Antibody substitutions against an acidic loop of an Arm DNA-binding domain

A leucine, set between a glutamate and a proline, offered a greasy foothold in an otherwise acidic loop. The loop belongs to the target, an Arm DNA-binding domain-containing protein from Aestuariivivens sediminicola, and the binder was an antibody Fv. Every structure and outcome described here was predicted by computation, and none was measured.

Target sequence: MIKLNILIVITSSRIRRDNKASLICRITYDKSRKQFSTGLFINPKHWNSKQQYVELPEPDAELKNTQLSLIKIKLSQAYNYLGHLYKFIKSHPIKLVVTV

Starting antibody: VH: EVQLVESGPSLVKPSQTLSLTCSVTGDSVTRGYRNWIRKFPGNKLEFMGYINYLGFTYYKPSLKSRISITRDTSKNQYFLQLNSVTAEDTATYYCARINTGGSSSYFGMGYWGQGTSVTVSS VL: DIQMTQTTSSLSASLGDGITISCRASQDVEKYLNWYQQKPDGTVKLLIYYASNLESGVPSRFSGSGSGTDYSLTISNLEQEDIATYFCQQAGNRSYTFGGGTKLEIK

Predicted structure:
């Protein structure tokens, strides 16, 4: 069984003038890798890449971590739906779940 | 109203483990950052560590080898264990919570317990 | 660790006076600087957070200022209840540190 892998990555190579960088979501399934922006920007110093969460003193860290958790939940639901709904919705893209 | 109350022994012998409880009312222990701070006899304050809303811990590096912070959500409590204590661990111990707010970040500890005095002595 | 220095360990002042307590960090803490009051009975209260924001329920005679490495707490119109020790604390990283404290006495 091929598993969906989700990793949040900080784009430290593109730091804004306010010292913030984008958090992007990287999805790996089989040989395919896709990325999209979470819409969140944080100071790279406040990203815990091993534990996958935003640390204090980042502004609104708790809210930002809740938003990251919601993204992971939505992706897991879409992955499960593909196993149950492929006969029903052949044109339903995985990216639609991510963009909603 | 949010209240934090420390409890535990007032006297501990050297080399033993100090165990303290913070009882939380008016708030869930699973919210925010739950801290332990101590005040030494010379009135110096030291942050010891925290457990956050995700259950992740952080410990001051100088204490990391002998400190543990845990929580019990069913009792709405969190705990400090400090192993291998010496007379240098004699202090008043406080539990405290970092404020949480809307769009602005709050990094101050707005809620403190009354403190509990612990002496490490033979 | 970021070292926090309060060079004045004690102050003596008269009722109604104003005082300023200084706090210096060993590196830039980006205004993540808090002020606490510890009363003689041991109780601790947050006064100022993020360098200049007044905590709810704290009298407006307290104010904070500063940026970078240099911060100040100002208390105007001193009252008897202001007898306490005042601590700064940095939250610029998760390894929080406190200043050595400044004890205020009213003559």
């Amino acid at each position: 069984m091929i598993k969906l892998n989700i990793l949040i990555v900080i784009t430290s190579s593109r730091i804004r003038r306010d010292n913030k960088a984008s958090l992007i979501c990287r999805i790996t399934y089989d040989k395919s890798r896709k990325q999209f922006s979470t819409g969140l920007f944080i100071n790279p110093k406040h990203w815990n890449s091993k534990q996958q969460y935003v640390e204090l003193p980042e502004p609104d860290a708790e809210l930002k971590n809740t938003q990251l958790s919601l993204i992971k939940i939505k992706l897991s639901q879409a992955y499960n739906y593909l196993g149950h709904l492929y006969k029903f919705i052949k044109s339903h893209p995985i990216k639609l779940v991510v963009t909603v | 109203e949010v209240q934090l109350v420390e409890s535990g022994p007032s006297l501990v012998k050297p080399s033993q483990t100090l165990s303290l409880t913070c009882s939380v009312t008016g708030d869930s222990v699973t919210r925010g950052y739950r801290n332990w701070i101590r005040k030494f006899p010379g009135n110096k304050l030291e942050f010891m560590g925290y457990i956050n809303y995700l259950g992740f811990t952080y410990y001051k590096p100088s204490l990391k080898s002998r400190i543990s912070i845990t929580r019990d959500t069913s009792k709405n409590q969190y705990f400090l264990q400090l192993n291998s204590v010496t007379a240098e661990d004699t202090a008043t111990y406080y539990c405290a919570r970092i404020n949480t707010g809307g769009s602005s970040s709050y990094f101050g500890m707005g809620y403190w317990g009354q403190g509990t005095s612990v002496t490490v002595s033979s | 660790d970021i070292q926090m220095t309060q060079t004045t360990s004690s102050l003596s002042a008269s009722l109604g006076d104003g005082i300023t307590i200084s706090c210096r960090a060993s590196q830039d803490v980006e205004k993540y600087l808090n002020w606490y009051q510890q009363k003689p009975d041991g109780t601790v209260k947050l006064l100022i957070y993020y360098a200049s924001n007044l905590e709810s329920g704290v009298p407006s005679r307290f104010s904070g200022s500063g940026s970078g490495t240099d911060y100040s707490l100002t208390i105007s119109n001193l009252e008897q209840e202001d007898i306490a020790t005042y601590f700064c604390q940095q939250a610029g990283n998760r390894s929080y540190t406190f200043g050595g404290g400044t004890k205020l006495e009213i003559k």

Residues are numbered sequentially along each chain. At the start, that leucine, target L56, lay against heavy-chain Y33, I98 and F107, while target P57 met heavy-chain F107 and light-chain Y32. Heavy-chain Y53, L54 and F56 in CDR-H2 covered target Q51, Y53, E62 and N65. Light-chain E30 and R94 formed salt bridges with target K45 and E55, respectively. Each mutant was built on the running best and compared with it.

Heavy-chain Y33F/S104F was predicted to bind more weakly. Y33 in CDR-H1 had rested on target L56, and S104 in CDR-H3 had only grazed target D60. The mutant could not be placed with confidence, so its contacts were unknown. The lost hydroxyl or the new ring near a carboxylate could have been responsible.

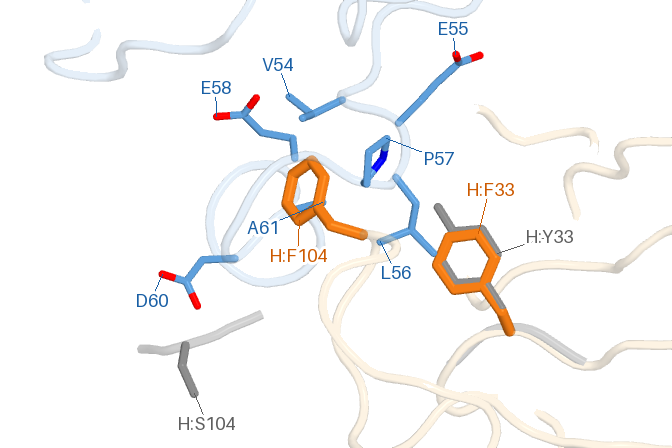
Heavy-chain Y33F/S104F laid onto the earlier pose near target L56 and D60, with old side chains gray, new ones orange and target residues blue. The close-ups each come from a single predicted structure, whose polar contacts are dashed; a bond that most other predictions lack is treated as absent in the text.

Heavy-chain S103R with light-chain G92V was computed to be favorable and became the running best. Like the serine, R103 only brushed target D60, though a positive charge plausibly suited the acidic loop. V92 in CDR-L3 kept the glycine's light touch on target P57 and added one on K45. These small changes did not show which substitution helped.

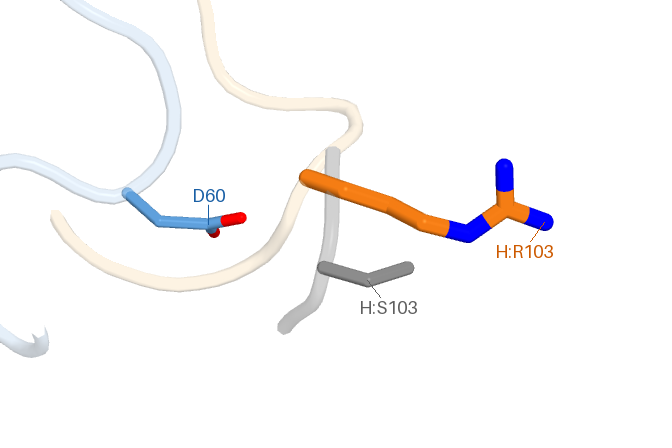
Heavy-chain S103R beside target D60.

Heavy-chain R103Q with light-chain R94K was predicted to bind more tightly, and both were carried forward. Q103 had no lasting contact with the target, while K94 in CDR-L3 reproduced the arginine's packing and salt bridge with target E55. The contacts left the gain unexplained, but suggested that arginine was dispensable at heavy-chain 103.

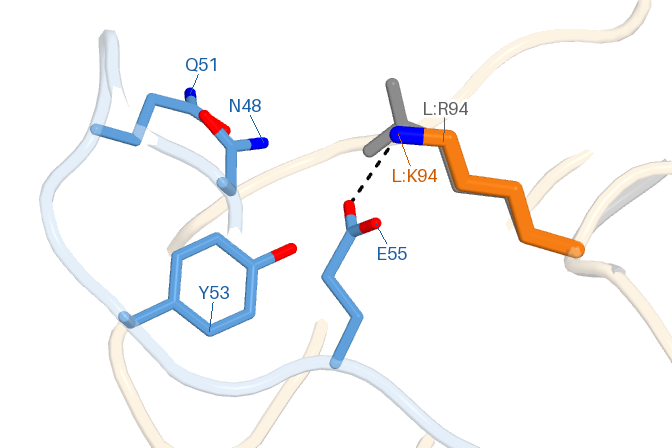
Light-chain R94K with target N48, Q51, Y53 and E55.

Heavy-chain F56Q/S104H with light-chain K94F was predicted to be severely damaging. No reliable pose emerged. The mutant gave up the ring that had covered target Q51 and Y53, enlarged a residue near target D60, and removed the charge paired with target E55. Losing the ring and the salt bridge together seemed a likely cause, though neither was tested alone.

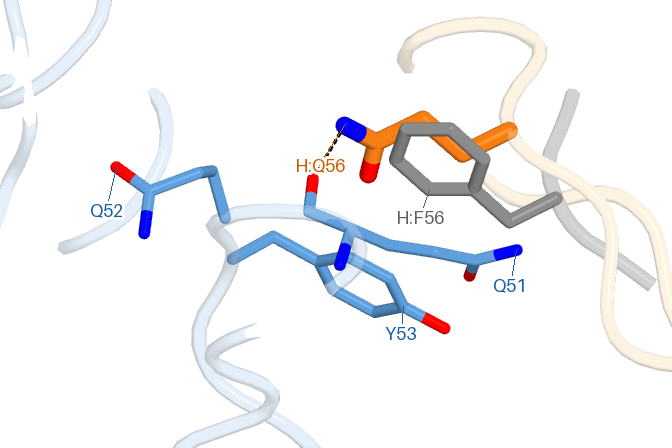
Heavy-chain F56Q with target Q51, Q52 and Y53.

Heavy-chain Y53D with light-chain K94R was predicted to bind much more weakly. The tyrosine had packed on target E62 and hydrogen-bonded to N65, whereas the mutant's position was uncertain. Because arginine at light-chain 94 had already paired with target E55 in earlier designs, suspicion fell mainly on the aspartate, which would put a short, negative side chain near target E62.

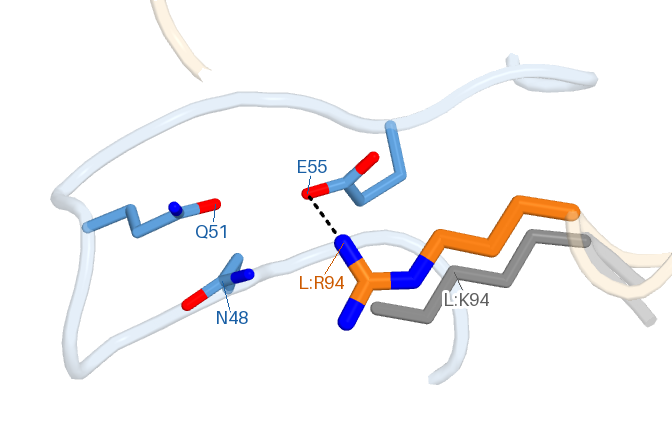
Light-chain K94R with target N48, Q51 and E55.

For heavy-chain Y53L with light-chain E30Y, the computed effect was strongly unfavorable. Again there was no trustworthy model of the complex. Leucine could not supply the tyrosine's hydrogen bond to target N65, and tyrosine in CDR-L1 could not replace the salt bridge to target K45. Either loss may have mattered.

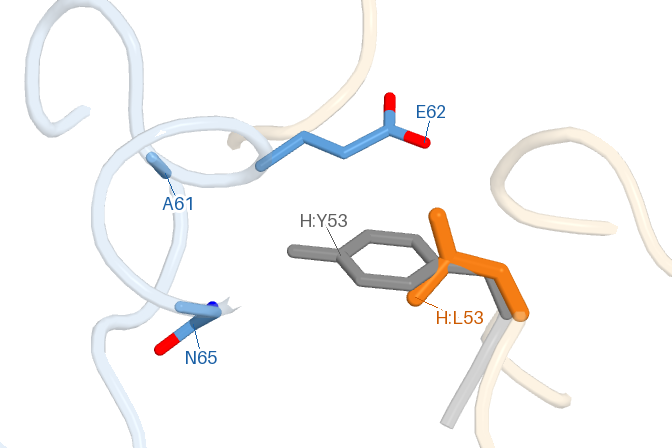
Heavy-chain Y53L laid onto the earlier pose near target A61, E62 and N65.

Heavy-chain N52Y/F56I was computed to be unfavorable. N52 had scarcely reached target Y53, while the new tyrosine packed on it and hydrogen-bonded to target N65. However, I56 kept only target Y53 and lost Q51. Heavy-chain Y53 also lost its own bond to N65, and heavy-chain L54 no longer packed on target Y53. The added ring appeared to displace its neighbors' contacts.

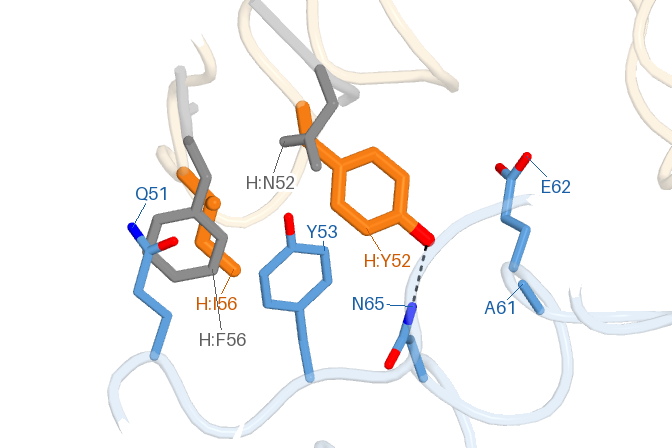
Heavy-chain N52Y/F56I with target Q51, Y53, A61, E62 and N65.

Light-chain Y32F/V92I was predicted to bind more weakly. F32 lay on target P57 just as the tyrosine had, and I92 still skimmed P57 but lost the valine's faint contact with target K45. So small a difference did not clearly account for the result.

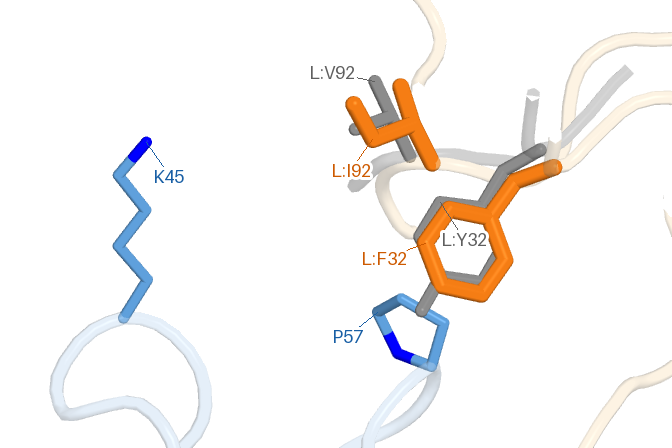
Light-chain Y32F/V92I with target K45 and P57.

Heavy-chain F56Y/S104T was predicted to be damaging. Y56 stayed on target Y53 but left Q51, and T104 lost the serine's marginal contact with target D60. Heavy-chain Y53 gained packing on target N65, evidently without compensating. As with isoleucine at heavy-chain 56, a setback coincided with the loss of target Q51.

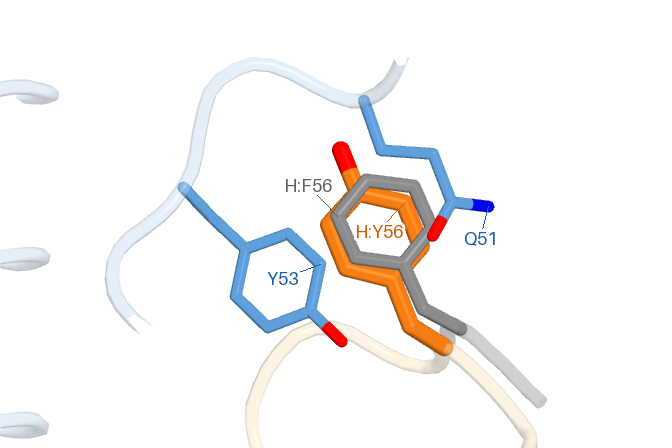
Heavy-chain F56Y with target Q51 and Y53.

Heavy-chain Q103R/S105G was predicted to be advantageous and became the running best. R103 brushed target P59 and D60, where glutamine had made no steady contact. G105 traded the serine's packing on P59 for light contacts with target P57 and P59. Glycine may have let CDR-H3 settle differently. Since an earlier mutant had improved while losing this arginine, its charge was not a sufficient explanation.

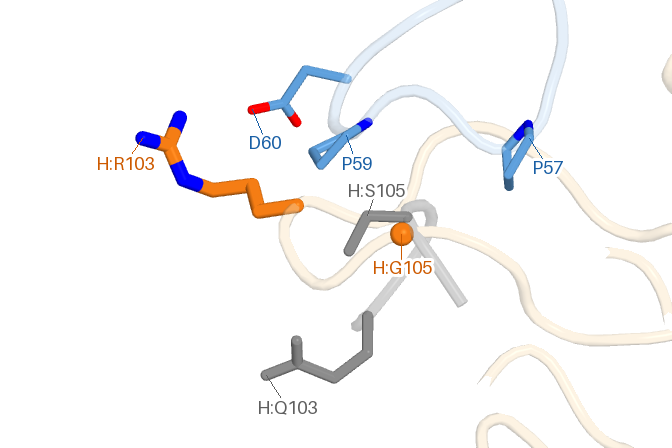
Heavy-chain Q103R/S105G with target P57, P59 and D60.

Heavy-chain F56H/F107Y was computed to be unfavorable. By this stage F107 in CDR-H3 had no steady hold on the target. Y107 packed on target L56 and P57 and hydrogen-bonded to the backbone of E58, D60 and A61, while H56 retained the contacts with target Q51 and Y53. The contacts therefore did not explain the decline, although the smaller, more polar histidine may have been a poorer packing partner.

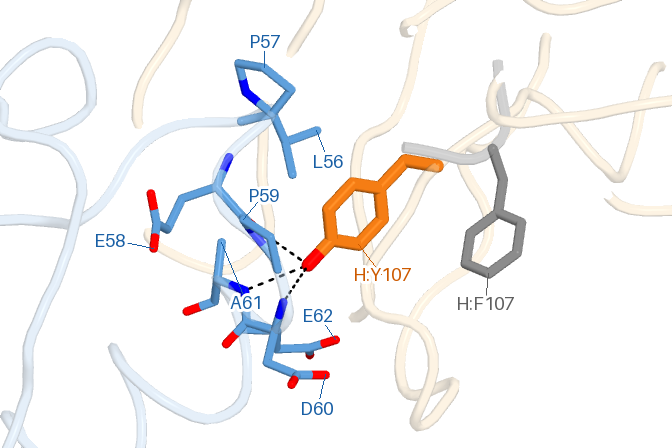
Heavy-chain F107Y with the target loop from L56 to E62.

Heavy-chain Y106F with light-chain Y32M was predicted to bind far more weakly. The mutant yielded no dependable pose. Y106 had made no lasting target contact, but light-chain Y32 had packed on target P57. Aromatic faces stack well on proline, so exchanging that ring for a flexible methionine was the likelier cause.

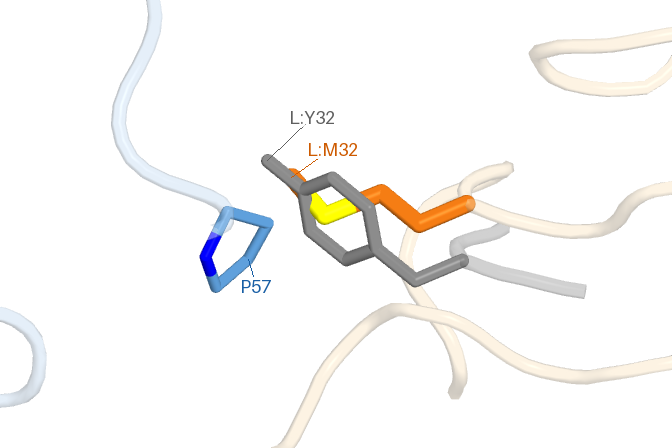
Light-chain Y32M beside target P57.

Heavy-chain I98M/R103Y was predicted to be damaging. M98 in CDR-H3 packed on target L56 as isoleucine had, and Y103 packed on target D60, which arginine had only brushed along with P59. Closer contact thus brought no net benefit. The lost charge or the loss of isoleucine's branched shape might have contributed.

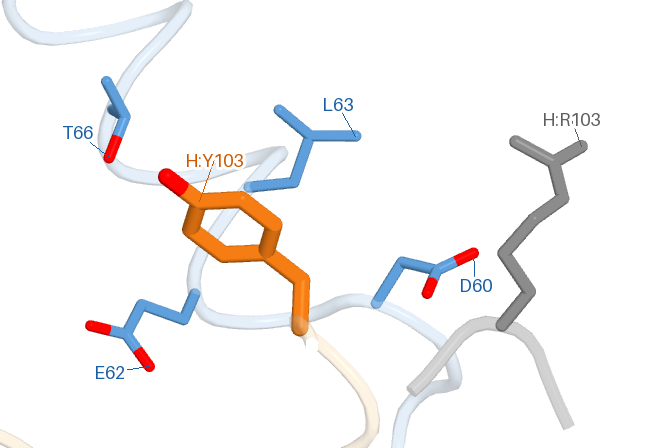
Heavy-chain R103Y with target D60, E62, L63 and T66, the old binder laid onto the new pose.

Heavy-chain Y53I/L54N was predicted to bind more weakly. I53 hardly reached target E62 and made no hydrogen bond to N65. N54 only grazed target Y53, where leucine had packed on both that ring and N65. Both smaller side chains appeared to loosen the hold of CDR-H2.

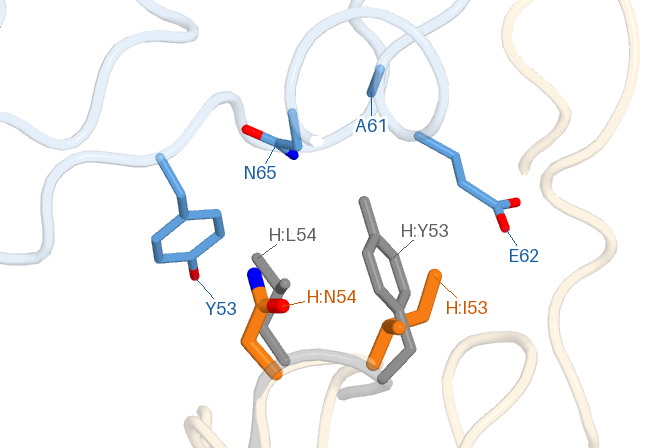
Heavy-chain Y53I/L54N with target Y53, A61, E62 and N65.

Heavy-chain G102S/Y106G/F107Y was computed to be favorable and was kept. S102 brushed target D60 as glycine had, and position 106 still had no steady contact. Y107 again packed on target L56 and P57 and bonded to the backbone of E58, D60 and A61. In addition, heavy-chain T100 now packed on target E62, and the backbone of heavy-chain G101 hydrogen-bonded to it. F107Y had now appeared in both a setback and a gain, so its companions apparently mattered: here F56 was intact, and a glycine may have helped CDR-H3 fit.

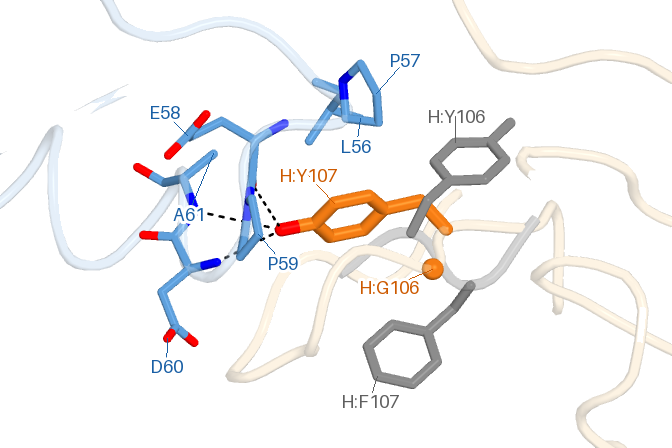
Heavy-chain Y106G/F107Y with the target loop from L56 to A61.

That mutant was the best overall, with a confidently modelled interface, and was predicted to bind much more tightly than the starting antibody. It carried heavy-chain G102S/S103R/S105G/Y106G/F107Y and light-chain G92V/R94K.

Final antibody: VH: EVQLVESGPSLVKPSQTLSLTCSVTGDSVTRGYRNWIRKFPGNKLEFMGYINYLGFTYYKPSLKSRISITRDTSKNQYFLQLNSVTAEDTATYYCARINTGSRSGGYGMGYWGQGTSVTVSS VL: DIQMTQTTSSLSASLGDGITISCRASQDVEKYLNWYQQKPDGTVKLLIYYASNLESGVPSRFSGSGSGTDYSLTISNLEQEDIATYFCQQAVNKSYTFGGGTKLEIK

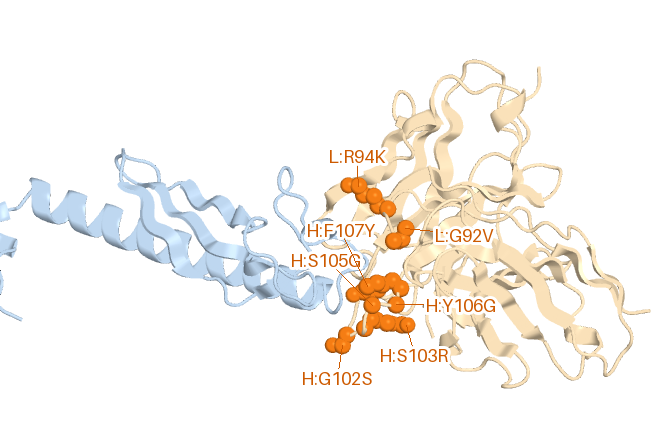
The whole final complex, with the target pale blue, the binder pale orange and side chains that differ from the start as orange spheres.

The predictions favored nonpolar cover for target L56 and P57, supplied by heavy-chain Y33, I98 and Y107 and light-chain Y32. They also favored hydrogen bonds from CDR-H3 to the acidic stretch: heavy-chain Y107 to the target's backbone, T100 and the G101 backbone to target E62, and the R103 backbone to target D60. Glycines at heavy-chain 105 and 106 accompanied that fit. In CDR-H2, the preferred side chains were tyrosine at heavy-chain 53 for target E62 and N65, leucine at 54 for target Y53, and phenylalanine at 56 for target Q51 and Y53. Light-chain E30 and K94 supplied opposite charges for target K45 and E55.

The predictions argued against removing those salt bridges, replacing the rings at heavy-chain 33, 53 and 56 or light-chain 32, and adding bulk at heavy-chain 52 or 104. Even swaps between tyrosine and phenylalanine often accompanied weaker predicted binding. Because every mutant combined substitutions, these preferences remained inferences about individual positions.